The target is a luciferase family protein from Actinomycetota, possibly a single domain of it.

Target sequence: MVTPLPRRRVVNVARETVTLDRLSGGRLILGLGTGRDVWREYSAFGDNGDPRRLARVLDEATAVLTALWAGETVTHRGEVIVDGIRLNPGPVQRPRIPMWFGTNRTSGAPIERAARYDGIFPLGMDPDGIARIAETVAAARGGLADFDIAVAAGPGADLDRLRALGATWAVREFWPGDRPDKILRVIERCAP

Starting nanobody, numbered sequentially along the chain: QVQLQESGGGLVQAGGSLRLSCTTSGLIGLIDIVSWFRQAPGEEREFVGAINWSTGSTDYADSVKGRFTISRDNAKNTFYLQMNSLKTEDTAVYYCAARLSVIIRPGFNNVYWGQGTQVTVSS

Backbone model:
Amino acid sequence: MVTPLPRRRVVNVARETVTLDRLSGGRLILGLGTGRDVWREYSAFGDNGDPRRLARVLDEATAVLTALWAGETVTHRGEVIVDGIRLNPGPVQRPRIPMWFGTNRTSGAPIERAARYDGIFPLGMDPDGIARIAETVAAARGGLADFDIAVAAGPGADLDRLRALGATWAVREFWPGDRPDKILRVIERCAP
Amino acid sequence: QVQLQESGGGLVQAGGSLRLSCTTSGLIGLIDIVSWFRQAPGEEREFVGAINWSTGSTDYADSVKGRFTISRDNAKNTFYLQMNSLKTEDTAVYYCAARLSVIIRPGFNNVYWGQGTQVTVSS
Repeated sequence: MVTPLPRRRVVNVARETVTLDRLSGGRLILGLGTGRDVWREYSAFGDNGDPRRLARVLDEATAVLTALWAGETVTHRGEVIVDGIRLNPGPVQRPRIPMWFGTNRTSGAPIERAARYDGIFPLGMDPDGIARIAETVAAARGGLADFDIAVAAGPGADLDRLRALGATWAVREFWPGDRPDKILRVIERCAP
Repeated sequence: QVQLQESGGGLVQAGGSLRLSCTTSGLIGLIDIVSWFRQAPGEEREFVGAINWSTGSTDYADSVKGRFTISRDNAKNTFYLQMNSLKTEDTAVYYCAARLSVIIRPGFNNVYWGQGTQVTVSS
């Protein structure tokens, strides 16, 4: 679900996301995180950088990505280095490709980060955690208008219940062992 | 668009070995999982194994554990399926598939398949 920007070159992500956004007719949503937020699914992998550095890289990469999508010529020096890069054309979506941030937290900086953008994807959360995230995001944003809460849902999940907790999308991943011909990531709207 | 091309299939005796290749192109920075599947005539497509692009972690179907190994060559954008101790039951068309890490609203598919390569294991 989540693209771990700290582990990928931001210019390549920008270029490829524009291509895919245009190919899909504006259906792309970019899931973002530090890599630590998706660590538990990949716990055998040992990729565990300094969390403060990973957070700085994520914030810098997100700002650079947003500027590149907007058609700006970007020069940036810090954890992310970009020298005079401009993308043309940009994505088809306005104001930008939606970004959802993954987190296993219900408060603090990860919530404030997600609240500045388009959505949040709670990782490993029970119903109380989802409801808490809806509350803390709403407090940080002044409500939930134009904001998505995307919740991982197993087969047969009750979409009405998820919606009641504040979810706007249910996300299903089919892993090869469950359905051999399926390695899909599918989202379903929880809208009324 | 992601393009996938399998190669390395062929005829091999039971007990032998074969290595399949899957070369990927297009949207490479967005690929998060590469998988191998196989399909014998008249059967459903069967999972063989998968590798996570970013971490290198692997997973295998029980029927091939200990005999098959997935690896990657980052410089060549190529994934391999090393098949050892082959059995006649391993005869199938082998496919590679790639999943993109992004979320896509309904109406567009984020999984791409190769054309397949035939593996035939004779007794």

Nothing here rests on binding measurements; every structure and effect is a prediction.

Round 1 applies I31Y/N52Q/I103F/P106V to the starting nanobody, the first template. The variant seems, in the model, to bind far less strongly, and it has no reliable pose. In the template, CDR3 residue Ile103 pairs its backbone with target Ile29 and nestles among Ile29, Trp100, Arg185 and Ile187. Phenylalanine may be too bulky there, although any of the changes could be responsible.

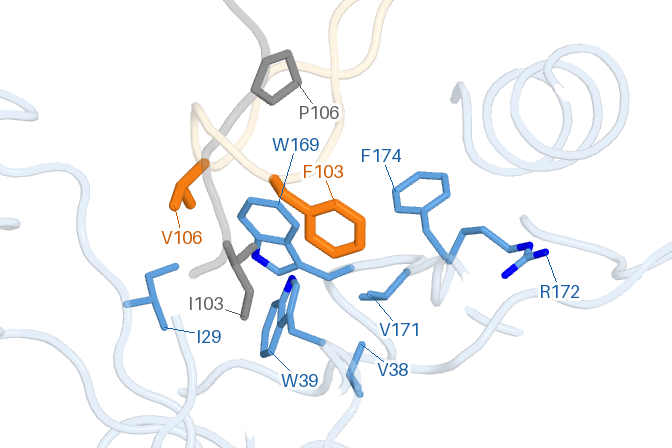
I103F/P106V near target Ile29 and Trp169, with old side chains gray, new ones orange and target residues blue. The close-ups each come from a single predicted structure, whose polar contacts are dashed; the description keeps to bonds found in a majority of the models.

Round 2 makes P106A alone. Given this change, the model expects diminished binding. Alanine keeps the proline's backbone hydrogen bond to target Arg27, and binder Ser54 gains a bond to target Arg8, but binder Val111 loses touch with target Leu184. The proline ring may help by stiffening CDR3, so the template keeps it.

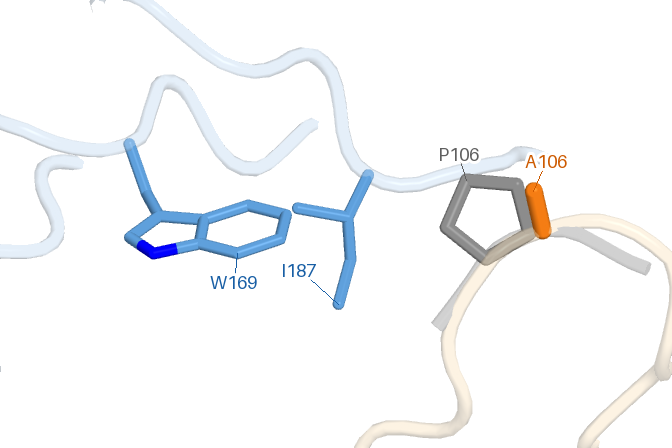
P106A near target Trp169 and Ile187.

Round 3 tries S35T/T55W/S57L/R105S. The bottom line is poorer predicted binding. Binder Arg105 hydrogen-bonds to target Gln93 and the Gly26 backbone and lies against Arg27 and Ile29. The much shorter serine retains only the Arg27 contacts, and neighboring Pro106 loses its bond to that residue. In CDR2, tryptophan gives up Thr55's contact with target Phe45, while binder positions 35 and 57 contribute little before or after. Either loop could account for the decline.

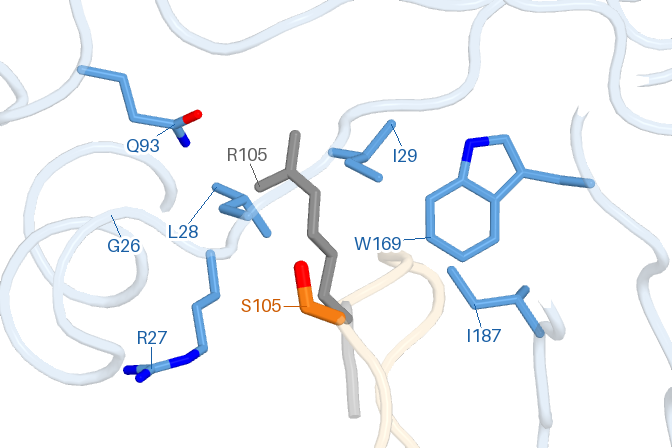
R105S beside target Gly26, Arg27, Ile29 and Gln93.

Round 4 introduces L30S/S54P/R99F/F108Y. Predicted engagement with the target fades sharply, with no dependable pose to inspect. The set removes binder Leu30's packing on target Glu16 and Leu20 and binder Arg99's salt bridge to target Glu173. It also adds a hydroxyl where binder Phe108 meets target Leu20, Leu23 and Ser24. These effects cannot be separated.

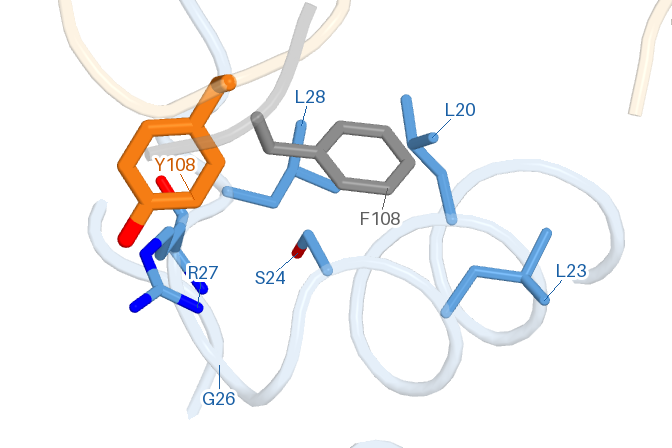
F108Y laid onto the template's pose, near target Leu20, Leu23 and Ser24.

Round 5 tests D32E in CDR1. Should it be adopted, the target is expected to be held about equally tightly. Both acids form a salt bridge with target Arg185, suggesting that the pairing tolerates a longer side chain. The template keeps Asp32.

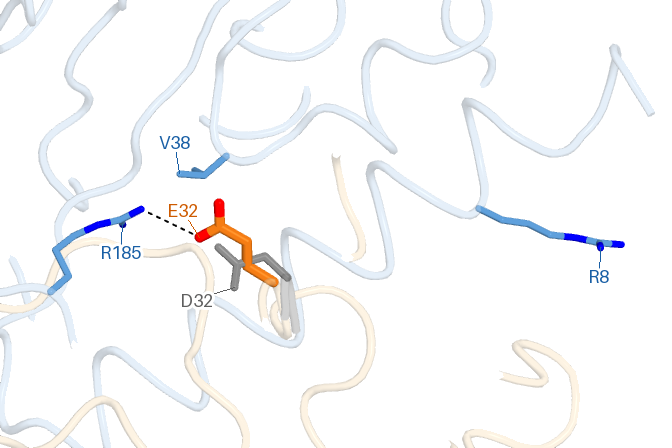
D32E near target Arg8, Val38 and Arg185.

Round 6 combines I33L/D59P/S101A/F108E. It seems from the prediction that this variant binds far less strongly, and its placement is uncertain. Glutamate brings a charge to the largely nonpolar helical patch that binder Phe108 covers, a plausible cost. The set also alters binder Ile33, which rests on target Trp175, and Ser101, which makes a backbone hydrogen bond with target Arg185.

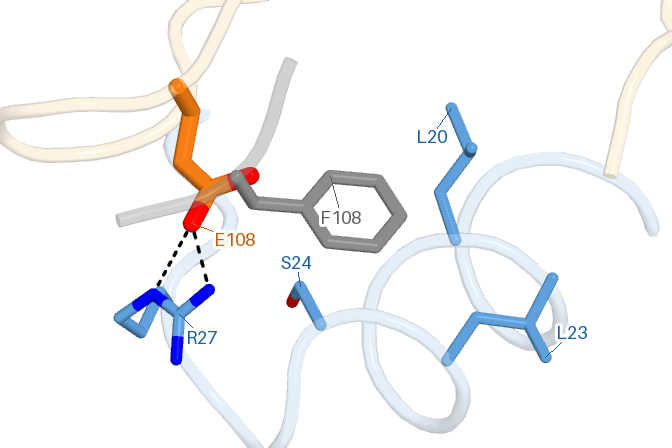
F108E facing target Leu20, Leu23, Ser24 and Arg27.

Round 7 makes L27W/D59N/R99H/Y112H. Given these changes, the model expects greatly diminished binding and settles on no pose. Histidine, shorter than arginine and mostly neutral, is a poor substitute in binder Arg99's salt bridge to target Glu173. Tryptophan may also crowd target Glu16 and Thr19, where binder Leu27 sits. The other changes affect residues that only graze the target.

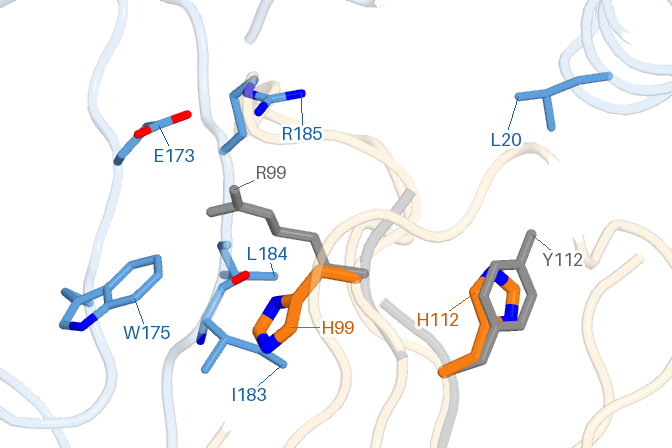
R99H/Y112H laid onto the template's pose, near target Leu20, Glu173 and Arg185.

Round 8 changes CDR3 with L100I/S101Y/F108P/N110Q. The bottom line is much poorer predicted binding, without a trustworthy pose. Binder Leu100 and Phe108 both lean on target Leu20, and proline would remove the aromatic cover while constraining the loop. Tyrosine may also be too large for Ser101's place beside target Arg185.

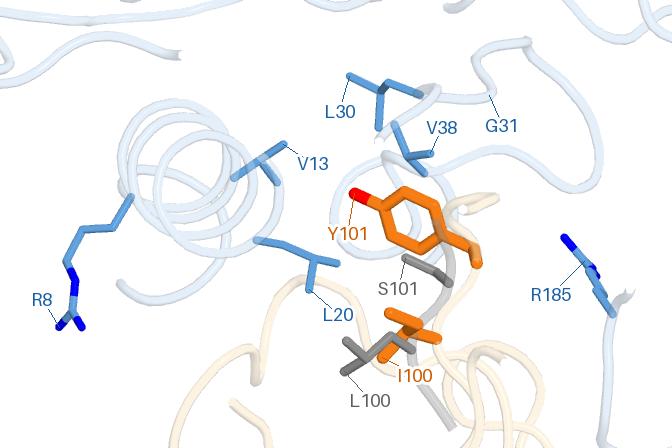
S101Y/L100I near target Val13, Leu20 and Arg185.

Round 9 applies I103D/P106I/G107V/N109T. Modelled engagement fades steeply, and no convincing pose emerges. Aspartate puts a charge into binder Ile103's mostly hydrophobic seat by target Ile29 and Trp100. Replacing Pro106 and Gly107 together could also reshape the loop beside target Arg27, so the cause stays open.

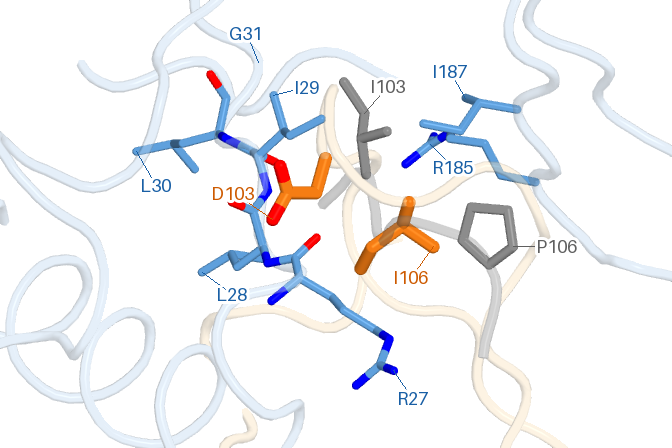
I103D/P106I laid onto the template's pose, near target Arg27, Ile29 and Ile187.

Round 10 tests I31F. Should it be adopted, the predicted hold on the target stays about the same. Binder Ile31 only brushes target Arg8, and phenylalanine finds no lasting partner. Elsewhere, binder Gly29 loses its bond to target Glu16, and framework Phe37 trades target Ile183 for Asp181. The extra bulk appears to buy nothing, and the template keeps Ile31.

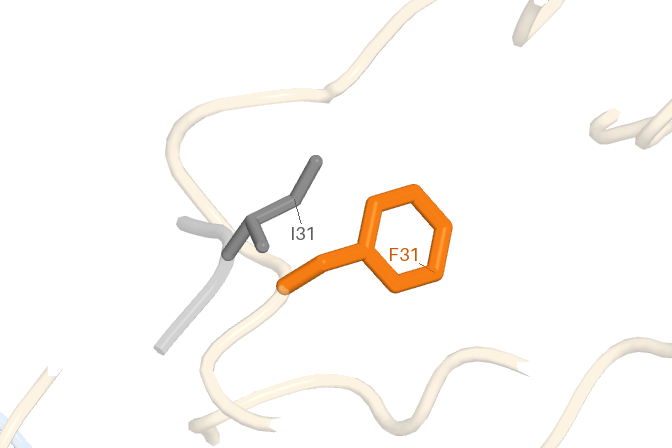
I31F, with no target residue close enough to be drawn.

Round 11 introduces L30S/N52L/R99Y/N110Y. The variant seems to bind far less strongly in the model, which cannot place it reliably. As in round 4, binder Leu30 loses its hydrophobic side chain by target Leu20, and Arg99 loses the charge that pairs with target Glu173. The repetition casts suspicion on these changes without isolating either.

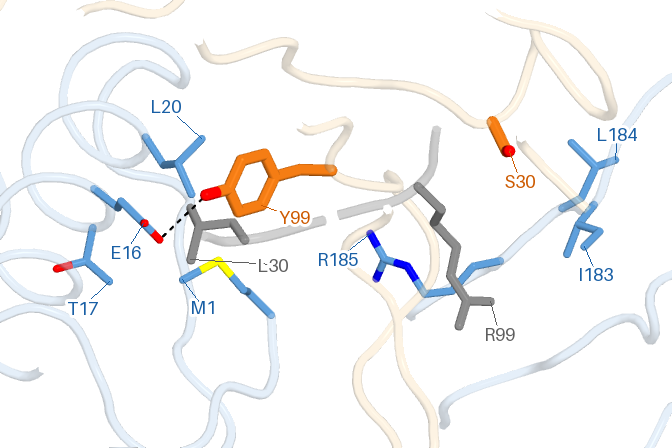
R99Y/L30S near target Glu16, Leu20 and Arg185.

Round 12 makes S101D/I104Q/R105D/Y112F. Given this set, the model expects severely diminished binding and offers no credible pose. Binder Ile104 packs against target Leu20 and Arg27, a role less suited to polar glutamine. Aspartate at binder position 105 lacks arginine's reach and cannot donate its side-chain hydrogen bonds. Adding acids near the target's arginines is evidently not enough here.

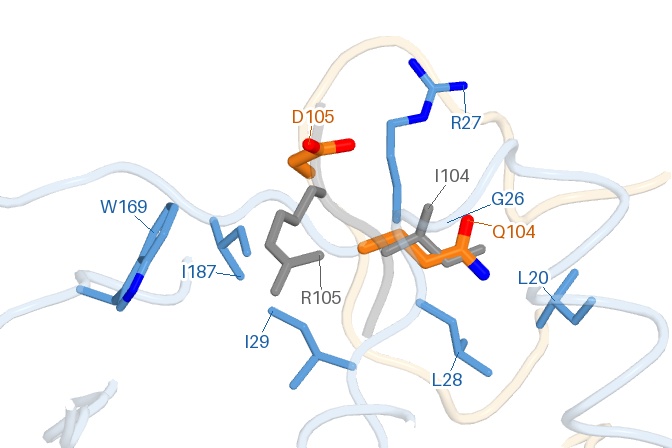
R105D/I104Q near target Leu20, Gly26, Arg27 and Ile29.

Round 13 tests G29D in CDR1. The bottom line is improved predicted binding. Binder Gly29 offers only backbone hydrogen bonds, to target Arg8 and Glu16. Aspartate keeps the Glu16 bond, packs against that residue and adds a hydrogen bond to target Asn12, though the Arg8 bond is absent in this model. The new contacts apparently outweigh the like charge of Glu16, and this variant becomes the template.

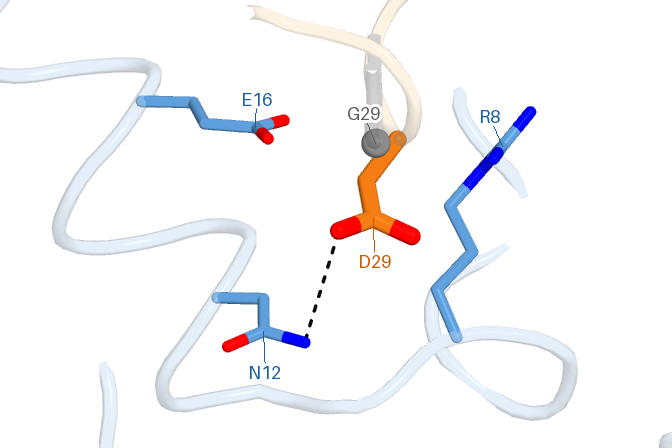
G29D beside target Arg8, Asn12 and Glu16.

Round 14 applies N52W/W53R/S54D/S101G. The variant's predicted engagement intensifies. In CDR2, Asn52 only skims target Trp175, whereas tryptophan lays a broad ring against Trp175 and Pro176. Binder Asp54 replaces a loosely engaged serine, forming a salt bridge with target Arg8 and a backbone hydrogen bond with Arg7.

These gains plausibly outweigh the costs. Binder Arg53 replaces a tryptophan with no steady partner but brings a like charge near target Arg8, and Gly101 gives up serine's bonds to target Thr3 and Arg185. Binder Ile33 and Arg99 also lose their packing on target Trp175 and Leu184, respectively. No change can be credited alone, and all four enter the template.

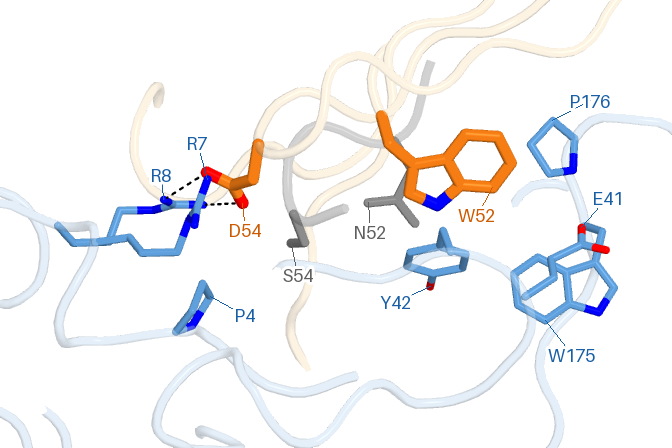
S54D/N52W near target Arg7, Arg8, Trp175 and Pro176.

Round 15 makes R105N. Should it be adopted, the target is predicted to be held more weakly. Asparagine preserves the backbone pairing and packing with target Arg27 but loses the Gly26 hydrogen bond and the Ile29 contact. New packing of binder Asn110 on target Leu184 does not compensate. This single change shows that the side chain matters, probably through its length and hydrogen-bonding tip, and Arg105 stays.

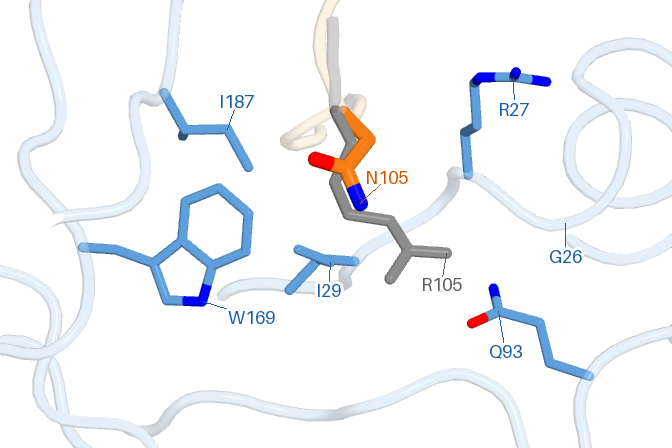
R105N beside target Gly26, Arg27 and Ile29.

Round 16 combines L27F/I104F/R105L/G107R. This variant seems to bind far less strongly in the model, and its pose shifts. Binder Phe27 keeps leucine's partners and Arg107 only grazes the target, while Phe104 leaves target Arg27 for Ser24 and Leu28. Binder Leu105 packs on target Ile29, Trp169 and Ile187 but cannot bond to Gly26. Binder Leu100 loses target Leu20, and Pro106 loses its bond to target Arg27. New contacts from binder Leu30 to target Val13 and Asp54 to target Arg9 apparently cannot offset the disturbed CDR3.

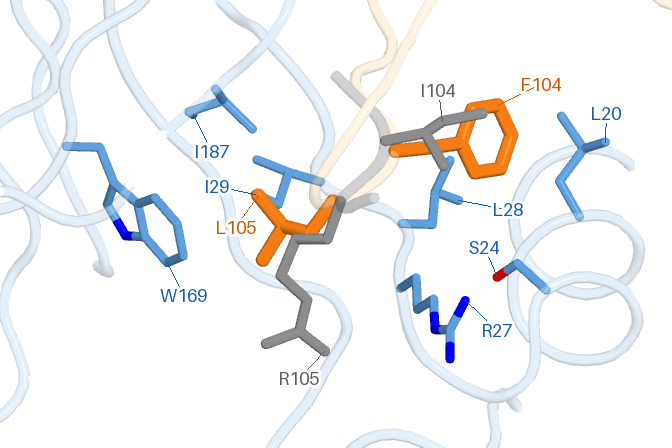
R105L/I104F near target Leu20, Arg27, Ile29 and Trp169.

The best design is the round 14 template, carrying G29D/N52W/W53R/S54D/S101G. It is predicted to bind far better than the starting nanobody, with moderate confidence in its interface.

Final sequence: QVQLQESGGGLVQAGGSLRLSCTTSGLIDLIDIVSWFRQAPGEEREFVGAIWRDTGSTDYADSVKGRFTISRDNAKNTFYLQMNSLKTEDTAVYYCAARLGVIIRPGFNNVYWGQGTQVTVSS

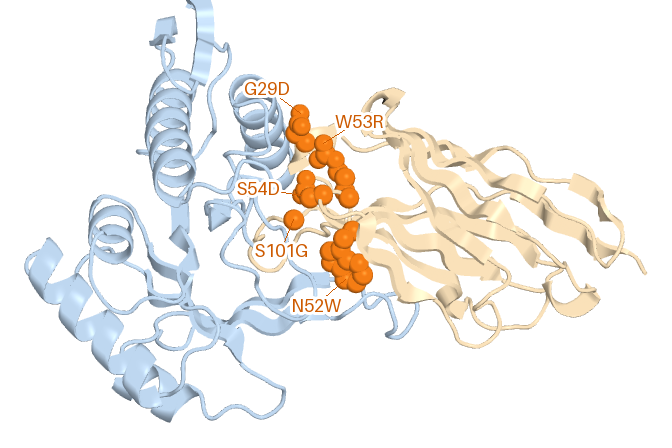
The whole final complex, with the target pale blue, the binder pale orange and the side chains that differ from the start as orange spheres.

The predictions favor a CDR3 that pairs its backbone with target Arg27 and Ile29, with arginine at binder position 105 reaching target Gly26 and proline at 106. They also favor retaining hydrophobic Ile103 against target Ile29 and Trp100; Leu30, Leu100, Ile104 and Phe108 around target Leu20; and Arg99 opposite target Glu173. Support for those residues comes only from contacts and combined changes.

In CDR1, the model prefers aspartate at position 29 beside target Asn12 and accepts either acid at 32. In CDR2, it favors a set with tryptophan at 52 on target Trp175 and Pro176 and aspartate at 54 opposite target Arg8. The predicted gains come largely where binder side chains were doing little, although extra bulk at position 31 brings none. The results argue against shortening Arg105, replacing Pro106, putting charges in the hydrophobic contacts or changing several well-engaged residues at once.